Engineer: The target is an HTH cro/C1-type domain-containing protein from Bacillaceae: MTVLREIRESKGYTINEVSKGSQIPSSTLYDVESGRKGLITSRAKSIANFLGVPIENLFFATYYRAKLE

The starting antibody Fv, numbered sequentially along each chain, is: VH: QVQLQQSGAELVKPGASVKISCKASGYTFTSYFMNWVKQRPGKGLEWIGQIYVKFGITNYNGKFKGKATLTADKSSSTAYMQFSSLTSEDSAVYFCARTDRLYGGAFAYWGQGTTLTVSS VL: DIQMTQTTSSLSASLGDRVSISCRASQDVSKYLNWYQQKPDGTVKLLIHYGSKLASGVPSRFSGSGFGTDYSLTITNLEQEDIATYFCQQIYNGSITFGAGTKLEIK

Here is the predicted structure of the unmutated complex.
């Protein structure tokens, strides 16, 4: 169970209601919440804003920067 | 039985800090949001913020950011709210209240309230 | 922030009456609207959640209705114990707000 799922359930929201409030399809939210799929930053922010929690508490900020020689 | 027992009344001077406690029993303390609510006469109820104890995740009303700090001690099943830089506008009754997923996120259990008086 | 408006600050009624208390949100709260009762001794109790669902142990003479921005709490067959202040609350998003309350007095 991801932190995102636990927070959503603890606040009493269904996937459909987060989908409406974040403008992210329910099918995408199921995959994201299971940990199987990542999101671009704008979508992750939309979820965090709807839930009222900092984005860094819900998601890993993952990106790779090319190594300098 | 779920019970939320708050610390006793506080009388403090302007500019001081105070820490109000809410001791929880009868449920798994770490698995719920704990909320804090302010009540001044004539102003009704005002939500201060919440903490999800397991992860220490907080969400504050913007009016109280920088003013209130929410913490929890898992070992004693106690939530805390600390106020800094107190003024007379902080004189109020403060409640802790637990969010309940069985009631769609509503505040199903409330503490008895703690009266804070800020007096010069 | 979503503002919650209870335009009636106090209400007086007789035992056995039916009363309704209104609550309006500044935007659609999708039934994430709760009602609380605060007795004169200061104790607070959840009555209604999700616009219309009765909390455990709450008498059936309490009911909630509404959709979108407009909600109401209805109390039938008023009893002496219903003397209290009633607050609506929205929890739709990360900002939680209450109405100013409606004080119920019984003559």
């Amino acid at each position: 169970m991801t932190v995102l799922r636990e927070i959503r359930e603890s606040k009493g929201y269904t996937i459909n209601e987060v989908s409406k409030g974040s403008q992210i399809p329910s099918s995408t939210l199921y995959d994201v919440e299971s940990g199987r799929k990542g999101l671009i930053t704008s979508r992750a922010k939309s979820i965090a804003n709807f839930l009222g929690v900092p984005i860094e508490n819900l998601f890993f900020a993952t990106y790779y920067r090319a190594k300098l020689e | 039985q779920v019970q939320l027992q708050q610390s006793g009344a506080e009388l403090v001077k302007p500019g001081a800090s105070v820490k109000i406690s809410c001791k929880a029993s009868g449920y798994t303390f770490t698995s719920y949001f704990m909320n804090w609510v302010k009540q001044r006469p004539g102003k009704g109820l005002e939500w201060i913020g919440q903490i999800y104890v397991k992860f220490g995740i907080t969400n504050y009303n913007g009016k109280f950011k920088g003013k209130a700090t929410l913490t929890a001690d898992k070992s004693s099943s106690t939530a805390y709210m600390q106020f800094s830089s107190l003024t007379s506008e902080d004189s109020a009754v403060y409640f802790c209240a637990r969010t309940d997923r069985l009631y769609g996120g509503a505040f199903a259990y409330w503490g008895q309230g703690t009266t804070l008086t800020v007096s010069s | 922030d979503i503002q919650m408006t209870q335009t009636t600050s106090s209400l007086s009624a007789s035992l056995g009456d039916r009363v309704s208390i209104s609550c309006r949100a500044s935007q659609d709260v999708s039934k994430y609207l709760n009602w609380y009762q605060q007795k004169p001794d200061g104790t607070v109790k959840l009555l209604i959640h999700y616009g219309s669902k009765l909390a455990s142990g709450v008498p059936s003479r309490f009911s909630g209705s509404g959709f979108g921005t407009d909600y109401s709490l209805t109390i039938t067959n008023l009893e002496q114990e219903d003397i209290a202040t009633y607050f609506c609350q929205q929890i739709y998003n990360g900002s939680i707000t209450f109405g100013a309350g409606t004080k119920l007095e019984i003559k």

All structures and binding outcomes here are predicted from modeled complexes, not measured.

What does VL Y32→F do?

Analyst: It is predicted to impair binding. The tyrosine in CDR-L1 rests against target Y13 and E17. Phenylalanine lacks only the hydroxyl, but the variant cannot be placed reliably on the target, so the contacts leave the cause open. The starting design remains the parent sequence.

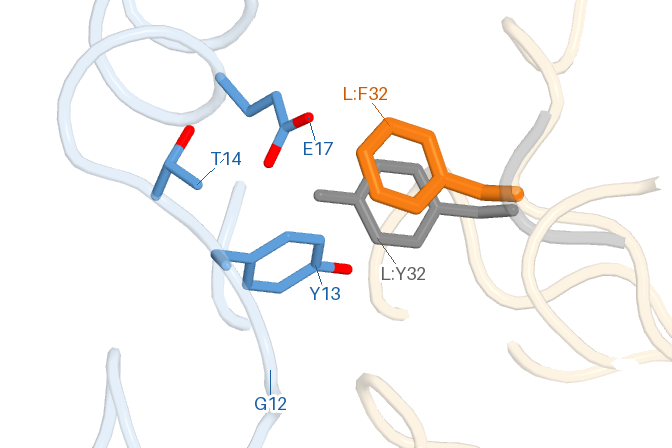
VL Y32→F is laid onto the earlier pose near target Y13 and E17, with the old side chain gray, the new one orange and target residues blue. The close-ups each come from a single predicted structure, whose polar contacts are dashed; the text follows the consensus of the predictions, so the two can differ.

Engineer: What about VH F33→I together with VH G104→L?

Analyst: That variant is far less likely to bind, by the model. VH F33 lies against target I7, S10 and K11, while VH G104 grazes target K11 and G12. With both replaced, the pose becomes uncertain. Losing the ring, adding bulk to CDR-H3, or both could be responsible.

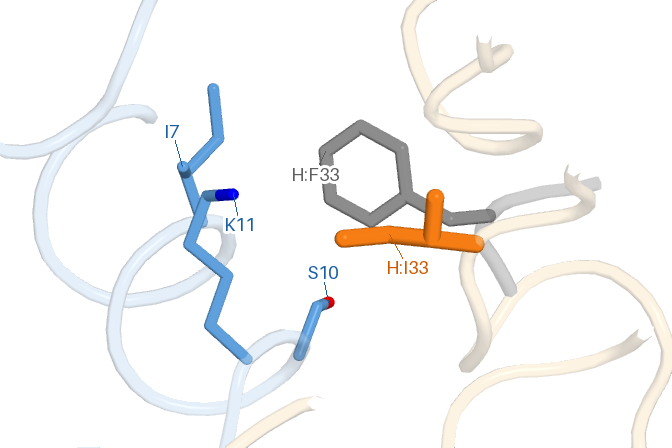
VH F33→I is shown with target I7, S10 and K11.

Engineer: And VH F33→G alone?

Analyst: It is predicted to impair binding severely. Glycine removes the whole side chain that meets target I7, S10 and K11, and no dependable pose emerges. The ring probably supplies a broad nonpolar face for this stretch of helix.

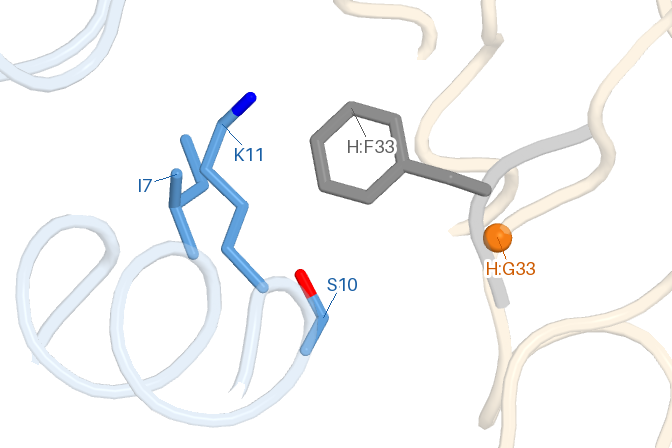
VH F33→G appears beside target I7, S10 and K11.

Engineer: How does VH Y52→L fare?

Analyst: By the model, it is less likely to bind. This CDR-H2 tyrosine hydrogen-bonds to target E6 and S10 and lies against both, as well as I7. The variant's placement is unclear, but leucine's side chain cannot form those bonds, which may contribute.

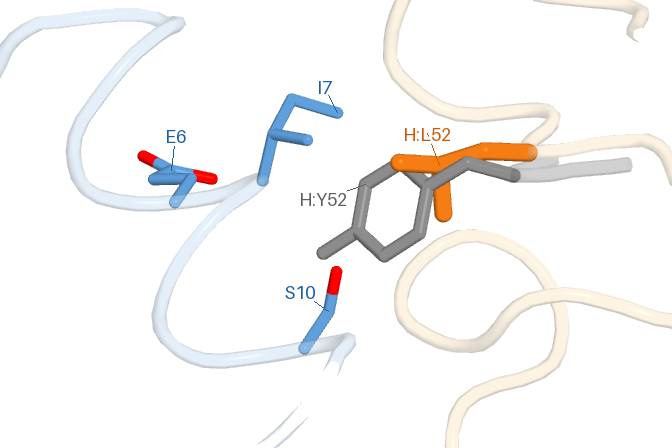
VH Y52→L is shown with target E6, I7 and S10.

Engineer: What happens with VL Y50→L?

Analyst: Binding is predicted to improve, and this variant becomes the parent sequence. Neither tyrosine nor leucine at this CDR-L2 position keeps a consistent contact with the target, so direct contacts do not explain the gain.

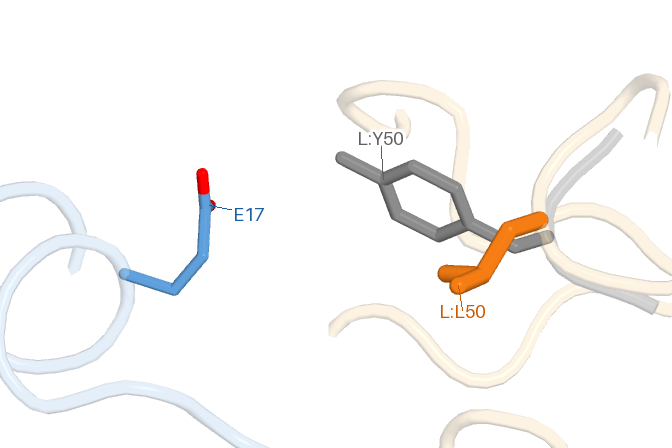
VL Y50→L is drawn with target E17.

Engineer: What about pairing VH F55→Y with VL N93→G?

Analyst: The pair is more likely to bind, by the model, and both substitutions join the parent sequence. VH Y55 keeps the ring contacts with target V3 and E6 and adds a hydrogen bond to E6. In CDR-L3, glycine gives up the asparagine's contact with target F50 but retains the backbone hydrogen bond to target Y13. The added bond is a plausible benefit, though neither substitution can take the credit alone.

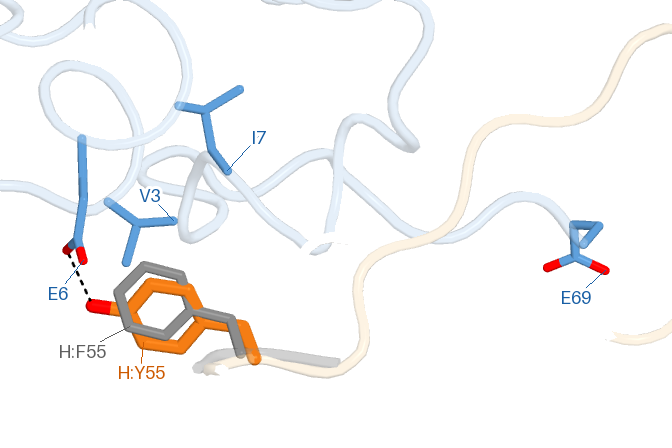
VH F55→Y is shown with target V3, E6 and I7.

Engineer: And VH G105→L?

Analyst: It is predicted to impair binding sharply. This CDR-H3 glycine only brushes target K11 and G12, and with leucine the complex has no trustworthy arrangement. There may be too little room here for a bulky side chain.

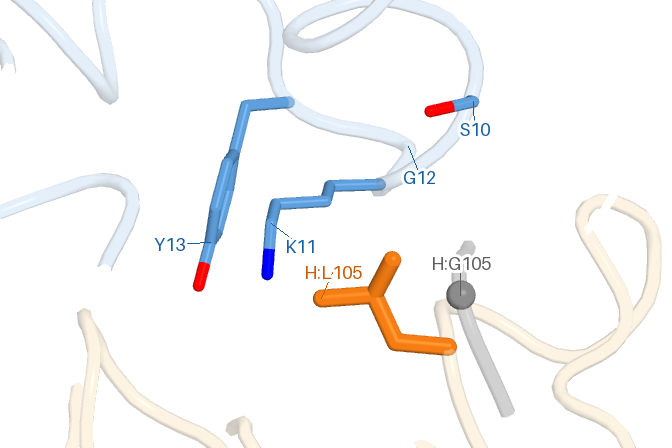
VH G105→L appears near target S10, K11, G12 and Y13.

Engineer: What does VH T99→P do?

Analyst: It makes binding less likely, by the model. The threonine in CDR-H3 lightly touches target S10 and K11. Proline holds no lasting contact, and VH Y52 loses its packing against target E6. Proline's constrained backbone may shift the loop and its surroundings.

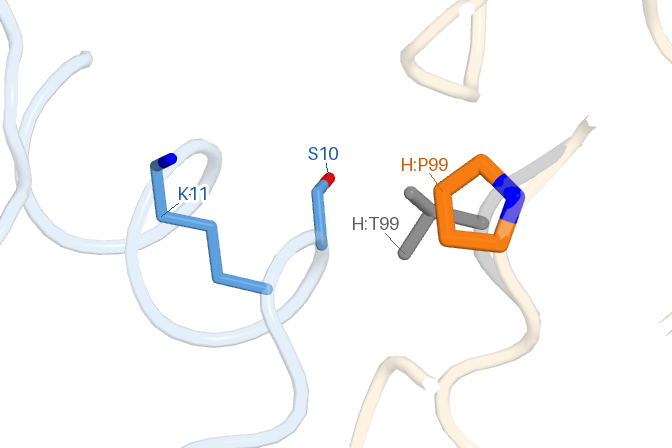
VH T99→P is shown with target S10 and K11.

Engineer: How about VL S30→W?

Analyst: The substitution is predicted to impair binding. In the parent sequence, this CDR-L1 serine hydrogen-bonds to target K20, which tryptophan merely skims. The salt bridge from VL D28 to that lysine also goes, as do the hydrogen bond and packing between VH Y52 and target E6. A small polar residue seems better suited beside the lysine.

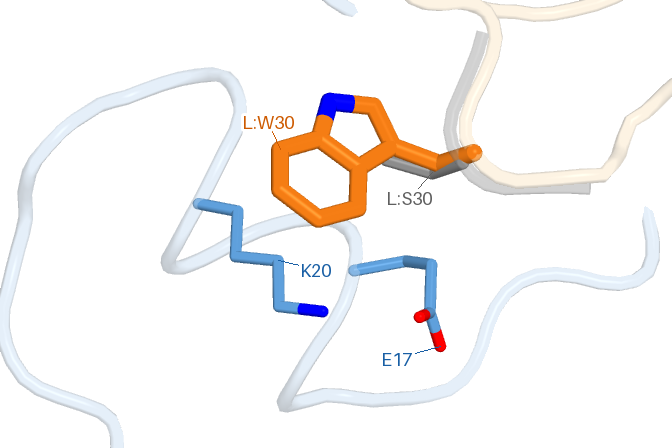
VL S30→W is drawn with target E17 and K20.

Engineer: What comes of VH Y52→I?

Analyst: This variant is much less likely to bind, by the model. The tyrosine's fit against target E6, I7 and S10 gives way to an uncertain pose. Like leucine, isoleucine has neither ring nor hydroxyl, and its branching next to the backbone may fit even more poorly.

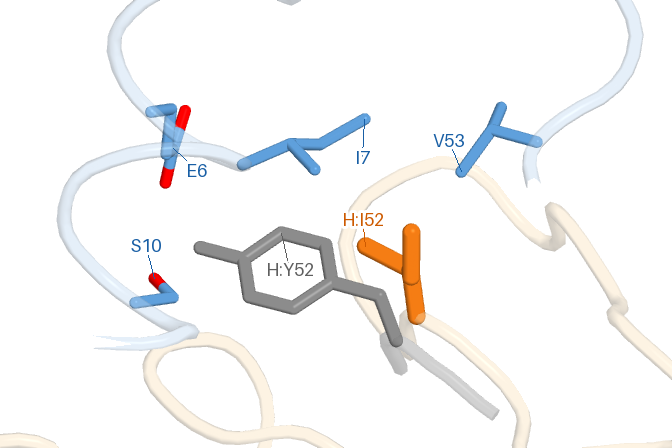
VH Y52→I is shown with target E6, I7, S10 and V53.

Engineer: And VL Y32→W?

Analyst: It is predicted to impair binding greatly. Tryptophan still meets target Y13 and E17, as tyrosine does, but target K20 loses both its salt bridge with VL D28 and its hydrogen bond with VL S30. The larger ring may keep its own contacts at the cost of displacing its CDR-L1 neighbors.

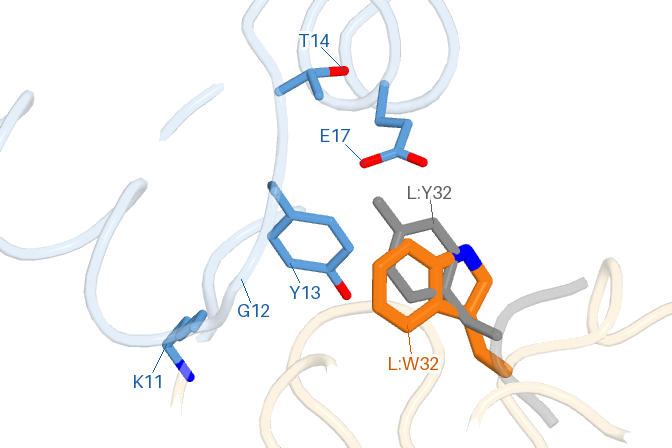
VL Y32→W appears beside target Y13, T14 and E17.

Engineer: What is the result for VH N59→F?

Analyst: Binding becomes far less likely, by the model. This CDR-H2 asparagine sits against target G52, in a loop. Phenylalanine makes only glancing contact with target G52 and V53, and VH Y52 no longer presses against target E6. The ring may be too large to settle against that loop.

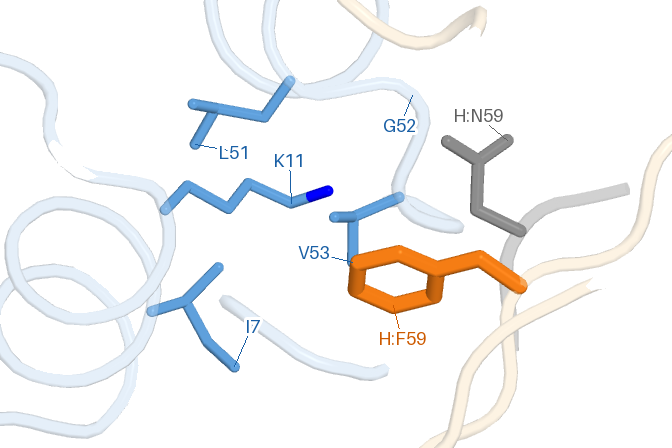
VH N59→F is shown with target L51, G52 and V53.

Engineer: What about VH S31→R?

Analyst: Predicted binding is essentially unchanged, and the parent sequence keeps serine. Either residue at this CDR-H1 position has only marginal contact with target S10, so the longer, charged side chain apparently finds no new partner.

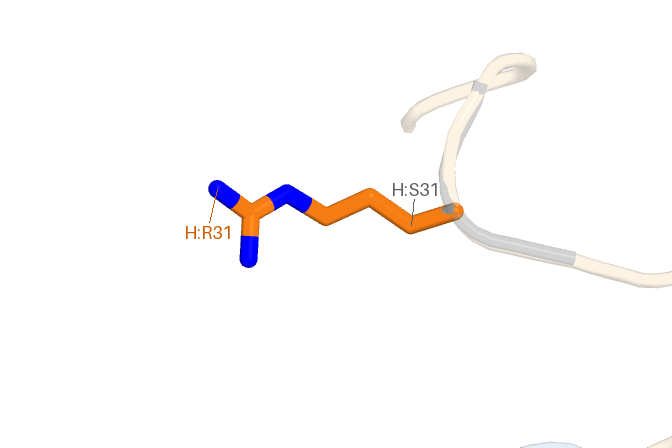
VH S31→R is shown with no target residue close enough to be drawn.

Engineer: How does VH F33→V fare?

Analyst: It is predicted to impair binding heavily. The ring that covers target I7, S10 and K11 is gone, and the variant has no reliable placement. Valine is nonpolar too, so hydrophobicity without the reach or shape appears insufficient.

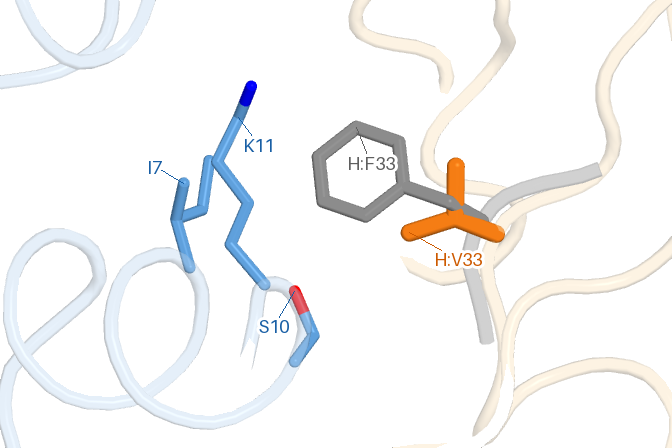
VH F33→V is drawn with target I7, S10 and K11.

Engineer: And VH Y52→H combined with VH G104→N?

Analyst: By the model, that combination is far less likely to bind. Histidine keeps the hydrogen bonds to target E6 and S10 but retains close packing only with I7. Asparagine, like the glycine, just grazes target K11 and G12. VH R101 gains a salt bridge to target E6 and contacts with E9 and S10, while E6 loses its salt bridge with VH K54 and its hydrogen bond with VH Y55. The new contacts apparently fail to compensate, though the two substitutions' effects cannot be separated.

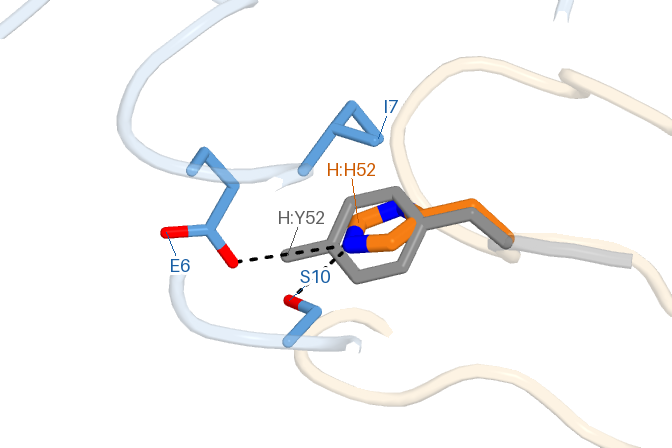
VH Y52→H is shown with target E6, I7 and S10.

Engineer: What does VH Y55→N do?

Analyst: It is predicted to impair binding. Tyrosine lies against target V3 and E6 and hydrogen-bonds to E6, whereas asparagine scarcely reaches V3. VH Y52 also loses its hydrogen bond to target E6. A short polar side chain seems unable to replace the ring's reach and surface.

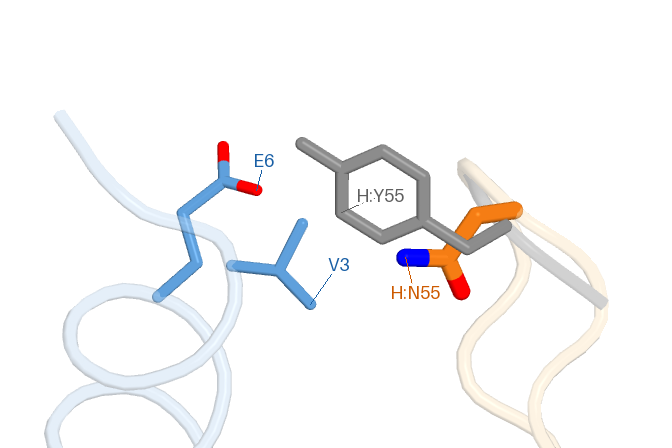
VH Y55→N appears beside target V3 and E6.

Engineer: How about VH F33→Q?

Analyst: This one is less likely to bind, by the model. Glutamine stays against target S10 and K11 and hydrogen-bonds to S10, but lacks the ring's contact with I7. VH T99 gains packing with target K11, while VH Y52 loses its bond to target S10. Glutamine's length may explain why it costs less than valine or glycine.

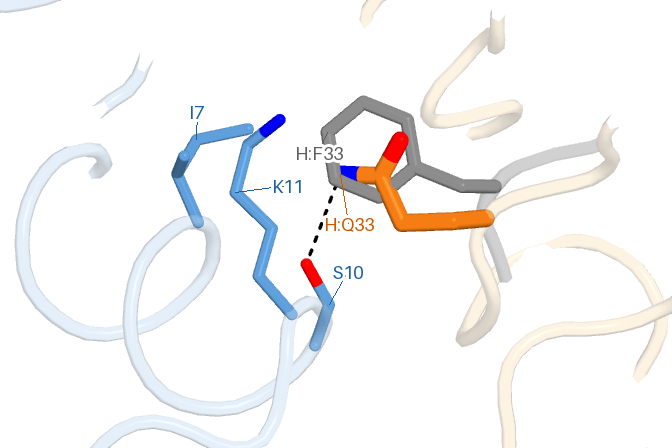
VH F33→Q is shown with target I7, S10 and K11.

Engineer: What happens with VL Y32→L?

Analyst: It is predicted to improve binding and enters the parent sequence. Leucine preserves the tyrosine's contacts with target Y13 and E17, and VH T99 now rests against target K11. Since phenylalanine and tryptophan both fare worse than tyrosine, a compact aliphatic side chain may let the neighboring loops seat better.

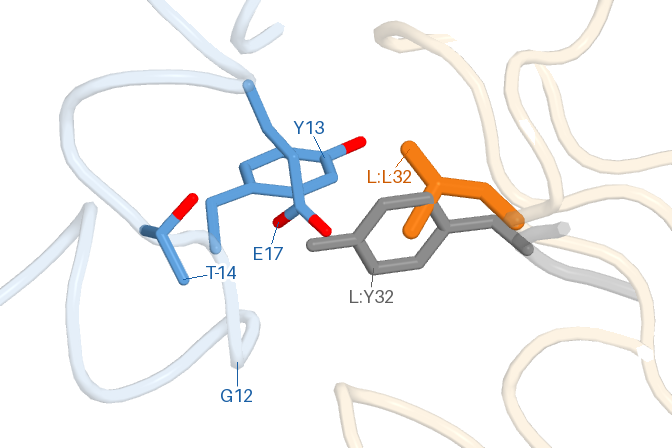
VL Y32→L is drawn with target G12, Y13, T14 and E17.

Engineer: Which design is best overall?

Analyst: The one carrying VH F55→Y with VL Y32→L, Y50→L and N93→G. By the model, it is far more likely to bind than the starting design, and its interface is predicted with confidence.

Its sequence is: VH: QVQLQQSGAELVKPGASVKISCKASGYTFTSYFMNWVKQRPGKGLEWIGQIYVKYGITNYNGKFKGKATLTADKSSSTAYMQFSSLTSEDSAVYFCARTDRLYGGAFAYWGQGTTLTVSS VL: DIQMTQTTSSLSASLGDRVSISCRASQDVSKLLNWYQQKPDGTVKLLIHLGSKLASGVPSRFSGSGFGTDYSLTITNLEQEDIATYFCQQIYGGSITFGAGTKLEIK

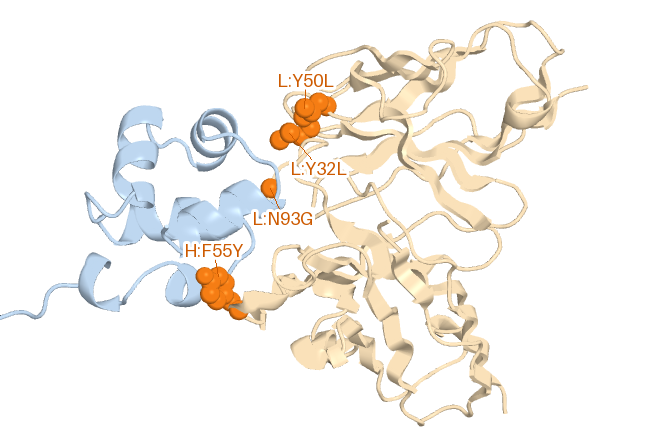
The whole final complex is shown with the target pale blue, the binder pale orange and side chains that differ from the start as orange spheres.

Engineer: What does this target want from a binder?

Analyst: The predictions favor aromatic residues along the target helix from V3 to K11. That means phenylalanine at VH 33, covering target I7, S10 and K11, and tyrosines at VH 52 and 55, combining packing with hydrogen bonds to target E6. VH K54 adds a salt bridge to E6, while VH Q50 and R101 hydrogen-bond to target K11 and S10, respectively, though no variant changes those three binder residues.

On VL, they favor leucine at 32 against target Y13 and E17, with acidic D28 and small, polar S30 holding target K20. CDR-L3 uses its backbone to hydrogen-bond with target Y13 and F50. Leucine is preferred at VL 50 for no evident contact reason, and glycine at VL 93 is supported only alongside VH Y55.

They argue against replacing the rings at VH 33, 52 and 55 with smaller side chains, putting proline at VH 99, or adding bulk at VH 59, VH 105, VL 30 or VL 32.